# Antibody Fv substitutions against a transposase InsH N-terminal domain

Target, a transposase InsH N-terminal domain-containing protein from Eubacteriales: MYSIDNQLKIEDFIFPYGELNQNNRWVKLTKIIPWNKFEARYAQKFINNGRPLKPFRIVLGSLIIKQKLNYSDRDTVEAIAENPYLQYFIGLKEFQH

Starting Fv: VH: EVQLVESGGGLVQPGGSLRLSCAASGFILSKATMSWVRQAPGKGLEWVSLIRPLRGRKYYADSVKGRFTISRDNSKNTLYLQMNSLRAEDTAVYYCARGEMIDGHLLAAVWGQGTLVTVSS VL: DIQMTQSPSSLSASVGDRVTITCQASQDRWLPTNWYQQKPGKAPKLLIYDASNLLTGVPSRFSGSGSGTDFTFTISSLQPEDIATYYCQQESFTSYTFGQGTKVEIK

Structure prediction before any mutation:
């Protein structure tokens, strides 16, 4: 099941190897971004198109990671796959392998 | 106990080739980010190359691109650096290092003792 | 490409002195900055990660601070065993970048 939460709190993130540090820079940045405000506008664009919506937090979050770190698309995807803080940042509820 | 032991350094002529080895123990090498960092005599640390875990994407400093190749043999738990077209400026102690993910930061926290490569005619 | 510039390149201080080393990134790519100690003839040892976090077992006289492009490493009371070269370093998914090093000596 595909599980994204724009208001995901760090204490609700499931990581099997321990707790995430609330002082991490990506955790702090997550709290600043008004994800729900932007997600509502994104969802409106795709109502009634018949296409699956890509969750806004994944789309915007991945773009922010790419731009902040000056990564290629491929490096961005691989970094997210390896880093639980980046997965939390893009709205995943639990660490994906 | 986690250990890294470099070997394969020596004297080589300009234009020559050399392969360095880094034997790893106490962890599975293919599950870690591994890197090479060098230090010319009397100079600072210079990153050379790294290899990502699992799928093994490889990255190189501009100064060695096209001449050096990082690789690993998972059955021997050993990291390699193949150095071709060697130049005098490649003379250095070469360290291997293991990256650890601590608080979402990739930290070179475990280092070998280094192996000396001298490129001289 | 990010360049890391340390200042000073060397210093001499007395036992008990406060020592301060600075490190400046050529641009802010929002990368973590770490600090390493290297004693003569030895491999580098990580002391501080992400500007201010001490690794377990590192003495409390070592500290770090900074953000953006400007970072500071401090030894609050220099000890004889702190003779070493200190490096700042920024890490990314694809590479490491080291400063040129600061050699610390006892007067």
């Amino acid at each position: 099941m595909y599980s994204i939460d724009n208001q995901l709190k760090i204490e609700d993130f499931i990581f099997p190897y321990g707790e995430l540090n609330q002082n991490n820079r990506w955790v702090k940045l997550t709290k600043i971004i008004p994800w729900n405000k932007f997600e509502a506008r994104y969802a409106q664009k795709f109502i009634n198109n018949g296409r699956p919506l890509k969750p806004f937090r994944i789309v915007l979050g991945s773009l922010i990671i790419k731009q902040k770190l000056n990564y290629s698309d491929r490096d961005t995807v691989e970094a997210i796959a390896e880093n639980p803080y980046l997965q939390y940042f893009i709205g995943l509820k639990e660490f994906q392998h | 106990e986690v250990q890294l032991v470099e070997s394969g350094g020596g004297l080589v002529q300009p234009g020559g080739s050399l392969r360095l080895s880094c034997a790893a123990s106490g962890f599975i090498l293919s599950k870690a980010t591994m890197s090479w960092v060098r230090q010319a005599p009397g100079k600072g640390l210079e990153w050379v190359s790294l290899i990502r875990p699992l799928r093994g994407r490889k990255y190189y400093a501009d100064s060695v691109k096209g001449r050096f190749t990082i690789s690993r043999d998972n059955s021997k738990n050993t990291l390699y650096l193949q150095m071709n077209s060697l130049r005098a400026e490649d003379t250095a102690v070469y360290y291997c290092a293991r990256g650890e993910m601590i608080d979402g930061h990739l930290l070179a926290a475990v280092w070998g003792q280094g192996t000396l490569v001298t490129v001289s005619s | 490409d990010i360049q890391m510039t340390q200042s000073p390149s060397s210093l001499s201080a007395s036992v008990g002195d406060r020592v301060t080393i600075t490190c400046q990134a050529s641009q802010d790519r929002w990368l973590p900055t770490n600090w390493y100690q290297q004693k003569p003839g030895k491999a580098p040892k990580l002391l501080i990660y992400d500007a201010s976090n001490l690794l377990t077992g590192v003495p409390s006289r070592f500290s770090g601070s900074g953000s953006g492009t400007d970072f500071t490493f401090t030894i609050s009371s220099l000890q004889p065993e702190d003779i070493a070269t200190y490096y700042c370093q920024q890490e990314s998914f694809t590479s490491y970048t080291f400063g040129q090093g600061t050699k610390v000596e006892i007067k």

The site is mostly helical. It includes an acidic stretch (Asp75, Glu78, Glu82), a patch formed by Arg25, Trp26, Leu29 and Lys68, and loops carrying Asn21, Asn24 and Tyr71. Target residues have no prefix, while antibody residues take H: or L: and are numbered sequentially along each chain. All structures and binding effects here are computed, and none has been measured.

## L:R29Q

In CDR-L1, L:Arg29 rests against Asn70. With glutamine, predicted binding is unchanged from the starting design. The shorter side chain only grazes Lys68 and Leu69, and L:Thr94 loses contact with Asp75. The positive charge seems dispensable, but with no gain, arginine stays.

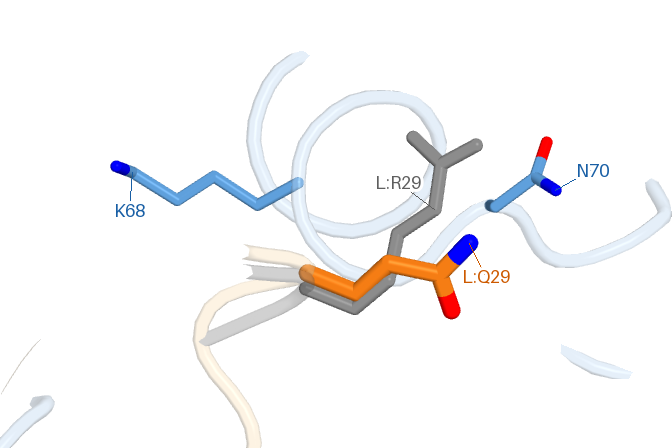
L:R29Q near Lys68 and Asn70, with the old side chain in gray, the new one in orange and target residues in blue. Dashes in these pictures mark polar contacts in a single prediction; a bond that most other predictions lack is treated as absent in the text.

## H:D103N

H:Asp103 in CDR-H3 packs against and hydrogen-bonds to Asn21, and has a backbone hydrogen bond with Asn24. The neutral amide is expected to neither help nor hurt. It packs against both asparagines, keeps the backbone bond and hydrogen-bonds to Tyr85 instead of Asn21, plausibly an even trade. L:Thr94 again leaves Asp75.

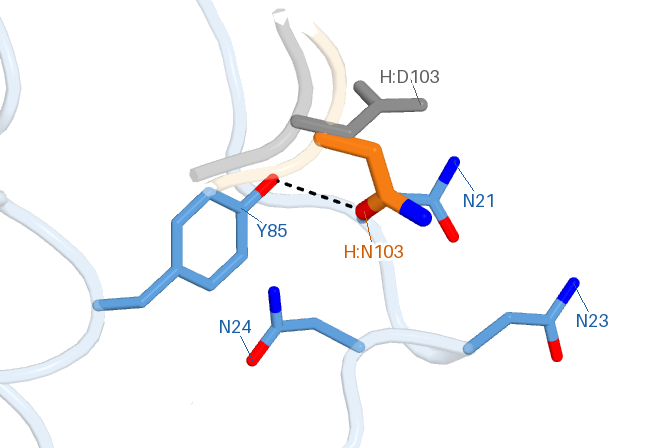
H:D103N with Asn21, Asn23, Asn24 and Tyr85.

## H:D103L

Leucine offers no polar side-chain group for the aspartate's contacts around Asn21 and Asn24. Predicted binding nevertheless holds level. The pose shifts and leucine settles against Tyr17, while contacts from H:Tyr59, H:Gly104 and L:Pro32 are lost. Hydrophobic packing may offset those losses.

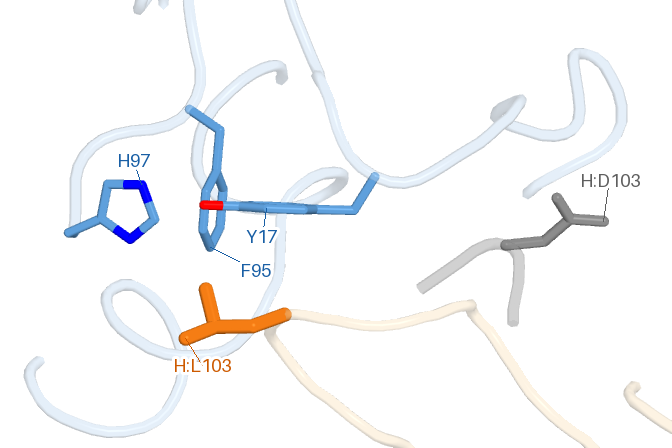
H:D103L with Tyr17, Phe95 and His97, the old binder overlaid on the new pose.

## H:Y59V

H:Tyr59 in CDR-H2 lies against Asp75 and hydrogen-bonds to it. Valine is expected to give about as strong a binder. It makes no lasting target contact, and L:Thr94 also comes off Asp75. The tyrosine's bond may be worth little because water can satisfy the aspartate too.

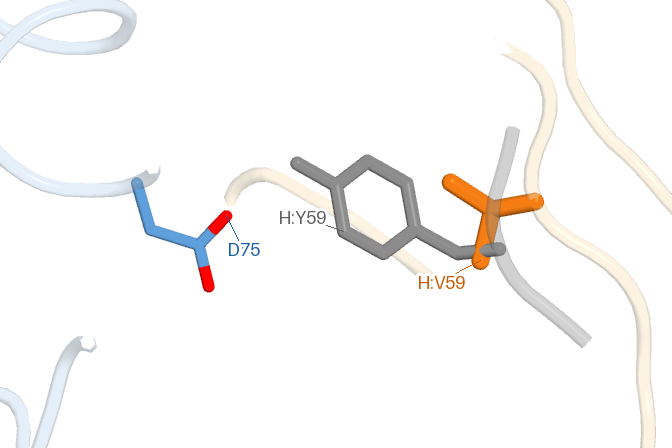
H:Y59V beside Asp75.

## H:A108M

H:Ala108 in CDR-H3 has no persistent contact with the target. Methionine is predicted to stabilize the complex, making this the best design so far, and the following designs carry it. It does not engage the target either, so contacts cannot explain the gain. The longer hydrophobic side chain might support the loop from within the Fv.

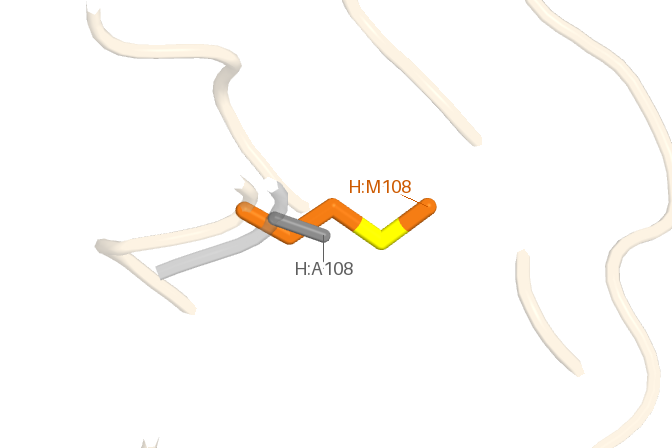
H:A108M, with no target residue close enough to draw.

## L:W30F

L:Trp30 in CDR-L1 packs against Arg25, Trp26, Leu29 and Lys68, with a backbone hydrogen bond to Arg25. Phenylalanine leaves predicted binding where it was. It preserves all these contacts, though L:Pro32 slips off Arg25. The smaller ring apparently covers the patch well enough without an indole nitrogen.

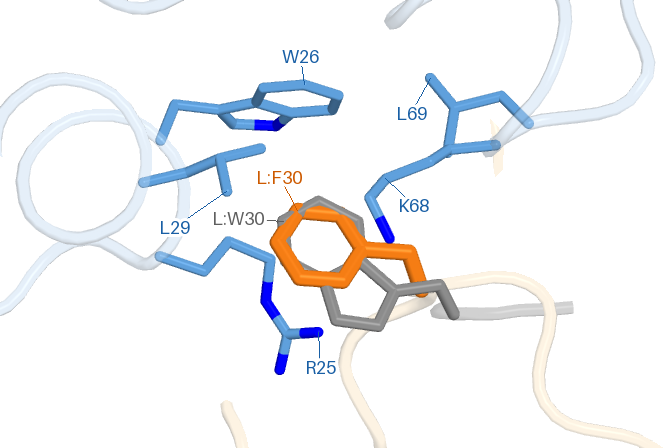
L:W30F among Arg25, Trp26, Leu29, Lys68 and Leu69.

## H:G104Y

H:Gly104 in CDR-H3 makes a backbone hydrogen bond with Asn83. Tyrosine is predicted to destabilize the complex relative to the best design so far. Its ring packs against Phe15, Leu20, Pro84 and Tyr85, and new hydrogen bonds form nearby, but the Asn83 bond goes, as do the H:Asp103 bond to Asn24 and the L:Phe93 contact with Asp75. The loop may need a backbone shape that glycine adopts most easily.

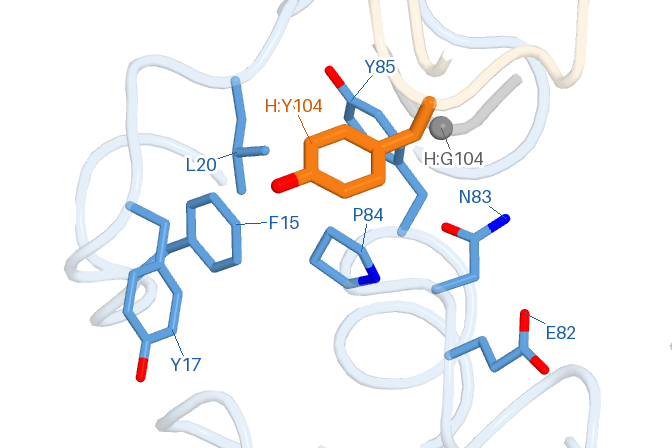
H:G104Y with Phe15, Tyr17, Leu20, Glu82, Asn83, Pro84 and Tyr85.

## H:R52A

H:Arg52 in CDR-H2 forms a salt bridge with Glu82. The alanine version is expected to be a weaker binder. The methyl group finds no partner on the target, and L:Phe93 loses contact with Asp75. Removing a positive charge from this acidic surface is the likely cost.

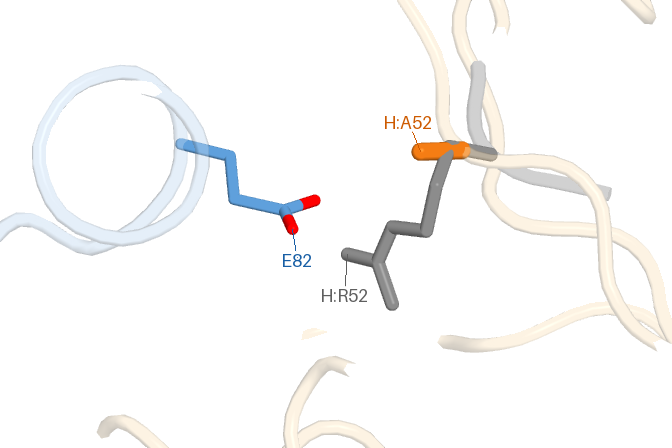
H:R52A near Glu82.

## H:D103F

Phenylalanine replaces the aspartate that contacts Asn21 and Asn24. Predicted binding is reduced. The ring lies against Tyr17 and keeps none of the aspartate's hydrogen bonds. Leucine also gave them up, without penalty, so the larger, more rigid ring is a likelier cause than lost polarity alone.

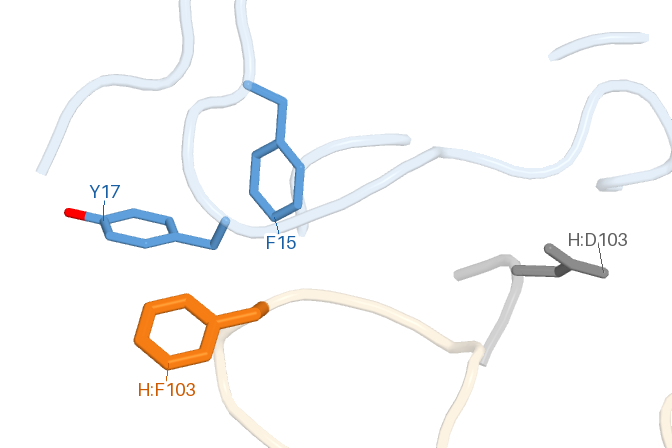
H:D103F with Phe15 and Tyr17, the old binder overlaid on the new pose.

## H:R57Y

H:Arg57 in CDR-H2 makes a salt bridge to Asp75 and packs against Glu78 and the like-charged Arg74. Tyrosine has no clear effect on predicted binding. It still packs against Arg74 and Glu78, and relief from charge repulsion may balance the lost salt bridge.

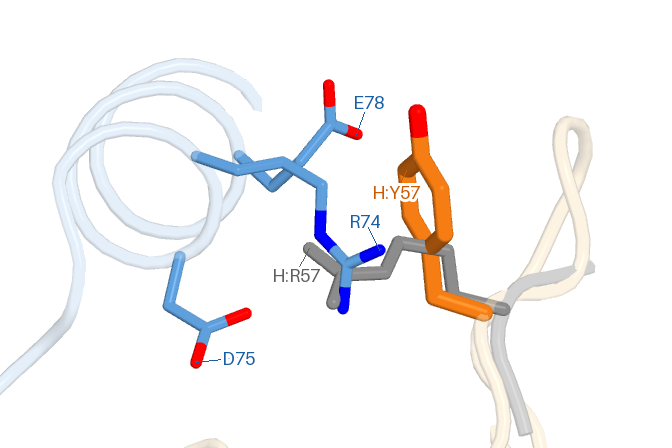
H:R57Y with Arg74, Asp75 and Glu78.

## H:G104S

Serine adds a small polar side chain at the glycine whose backbone bond reaches Asn83. This substitution is expected to hurt. The pose shifts, and serine merely brushes Phe15 and Tyr17. H:Asp103 moves from Asn21 to Tyr17 and H:Tyr59 stops packing against Asp75, although H:His105 and L:Leu31 gain contacts. Both small and large replacements lose the Asn83 bond, suggesting that glycine's backbone freedom matters.

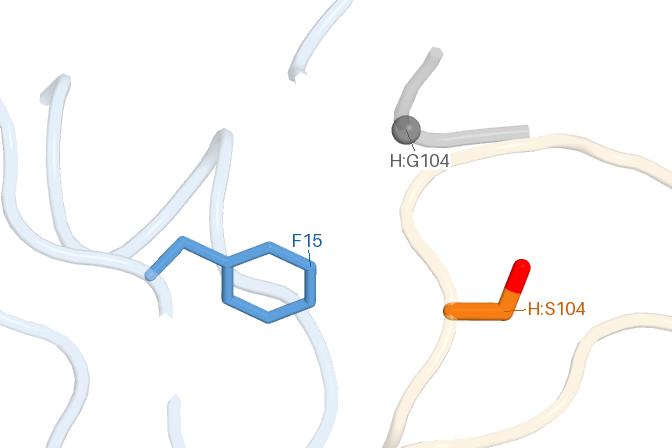
H:G104S near Phe15, the old binder overlaid on the new pose.

## H:M101S

H:Met101 in CDR-H3 only skims Glu82 and Asn83. With serine, predicted binding stays about the same. The residue no longer engages the target and L:Phe93 loses its Asp75 contact, so these interactions probably contribute little.

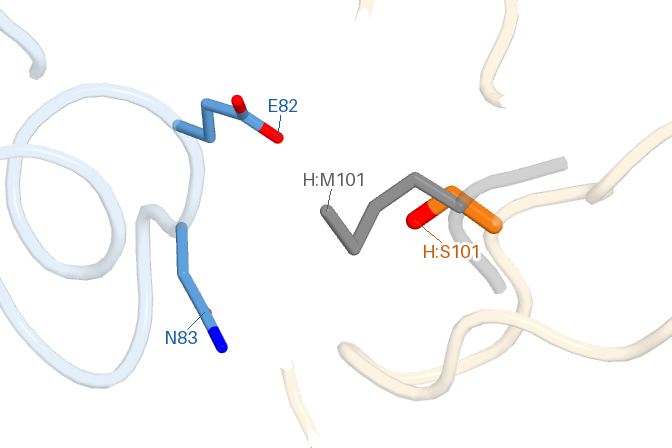
H:M101S near Glu82 and Asn83.

## L:L31M

L:Leu31 in CDR-L1 makes glancing contact with Arg25 and Leu69. Methionine is predicted to leave the stability of the complex unchanged. It packs more definitely against Leu69, a reasonable hydrophobic match, but the gain may be too small to pay for ordering a flexible side chain.

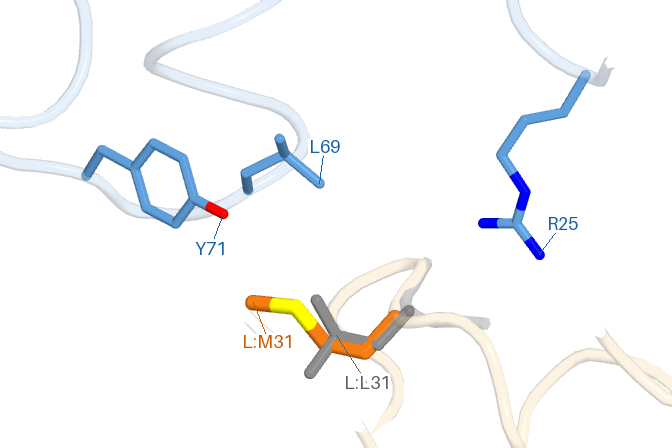
L:L31M with Arg25, Leu69 and Tyr71.

## L:F93W

L:Phe93 in CDR-L3 packs against Tyr71, Asp75, Glu78, Ala79 and Glu82, and has a backbone hydrogen bond with Tyr71. Tryptophan is expected to bind about equally well. It retains everything but the Asp75 contact, suggesting that either ring suits this surface and extra size buys nothing.

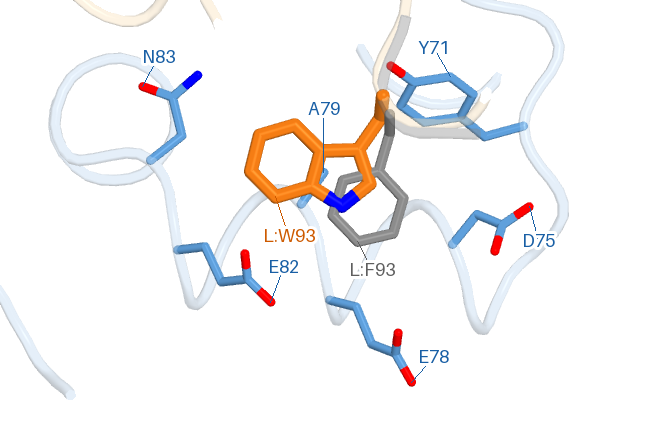
L:F93W among Tyr71, Asp75, Glu78, Ala79, Glu82 and Asn83.

## H:H105N

H:His105 in CDR-H3 sits just within reach of Asn24. Asparagine makes no appreciable difference to predicted binding. It has no regular target contact, but in this pose there is probably little to lose. Histidine stays.

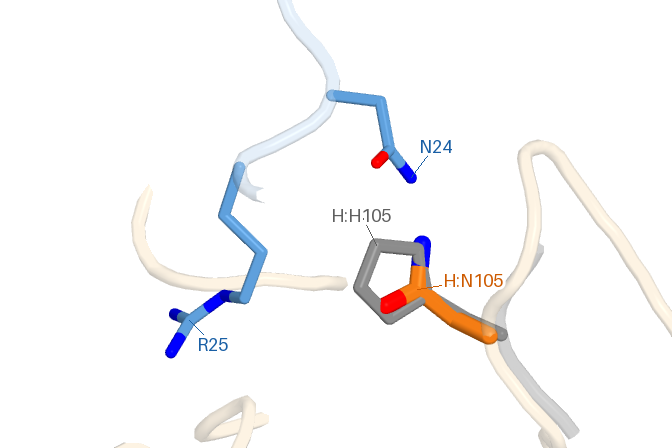
H:H105N near Asn24 and Arg25.

## L:E91D

L:Glu91 in CDR-L3 makes no sustained contact with the target. Shortening it to aspartate improves predicted binding, and this becomes the best design so far, with H:A108M retained.

Aspartate does not engage the target either, but the CDR-H3 contacts rearrange. H:Asp103 leaves Asn21 and Asn24 for a backbone hydrogen bond with Tyr85, while H:His105 hydrogen-bonds to Asn24 and packs against Tyr85. The effect looks indirect, perhaps arising from how the loops sit against each other.

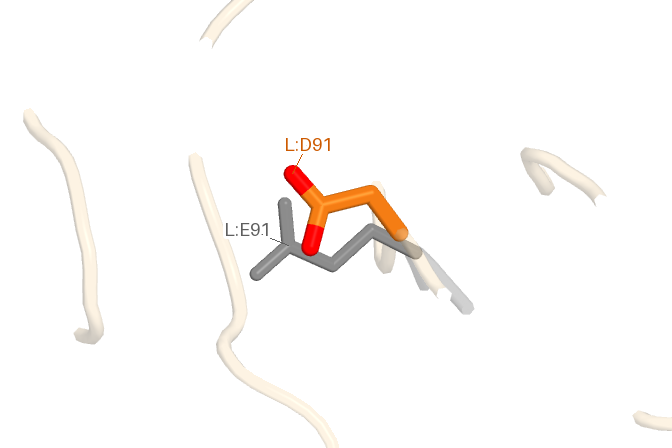
L:E91D, with no target residue close enough to draw.

## H:I102V

H:Ile102 in CDR-H3 has no stable target contact. Predicted binding is unchanged with valine, which has none either. Trimming one carbon apparently disturbs little, and isoleucine stays.

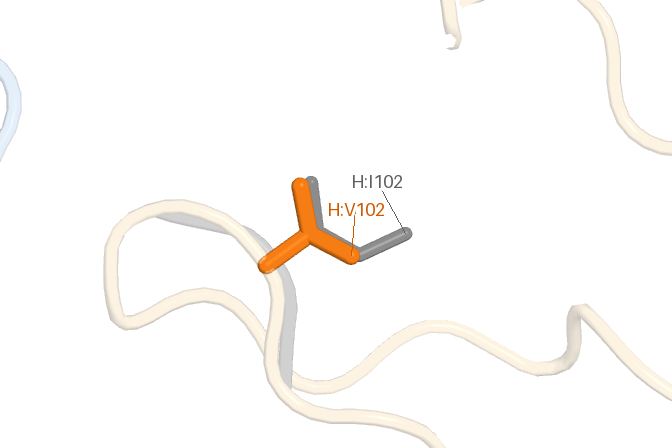
H:I102V, with no target residue close enough to draw.

## The final design

The best design overall is H:A108M + L:E91D: VH: EVQLVESGGGLVQPGGSLRLSCAASGFILSKATMSWVRQAPGKGLEWVSLIRPLRGRKYYADSVKGRFTISRDNSKNTLYLQMNSLRAEDTAVYYCARGEMIDGHLLMAVWGQGTLVTVSS VL: DIQMTQSPSSLSASVGDRVTITCQASQDRWLPTNWYQQKPGKAPKLLIYDASNLLTGVPSRFSGSGSGTDFTFTISSLQPEDIATYYCQQDSFTSYTFGQGTKVEIK

It is expected to be a much stronger binder than the starting Fv, although its modelled interface is only moderately confident.

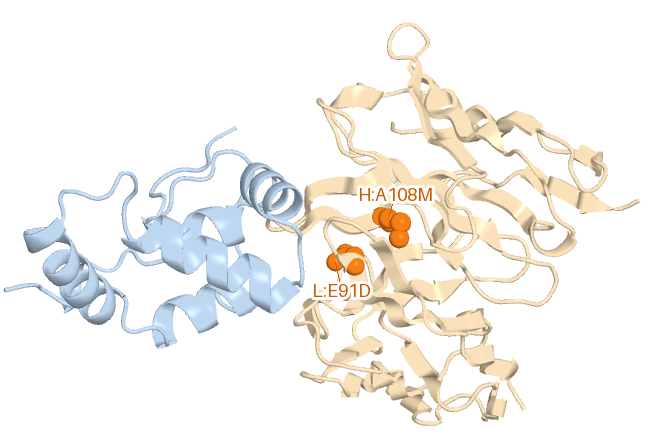
The final complex, with the target in pale blue, the binder in pale orange and the H:A108M + L:E91D side chains as orange spheres.

## What this target wants

The predictions favor a positive charge at H:52 facing Glu82, and glycine at H:104, where both replacements reduce predicted binding. The broadest packing comes from aromatic residues: L:30 over Arg25, Trp26, Leu29 and Lys68, and L:93 between Tyr71 and the acidic helix. Phenylalanine or tryptophan serves at either position, though non-aromatic residues are untested. L:Asp50 forms a salt bridge with Arg25 in both the starting and final models, but is never varied.

Other positions look more forgiving. H:57 accepts tyrosine, H:59 valine and L:29 glutamine, while H:103 tolerates asparagine or leucine. The substitutions to avoid are alanine at H:52, serine or tyrosine at H:104, and phenylalanine at H:103.

Finally, the predictions favor methionine at H:108 and aspartate at L:91, neither of which makes lasting contact with the target. Residues that may shape the binding loops deserve as much attention here as those on the interface itself.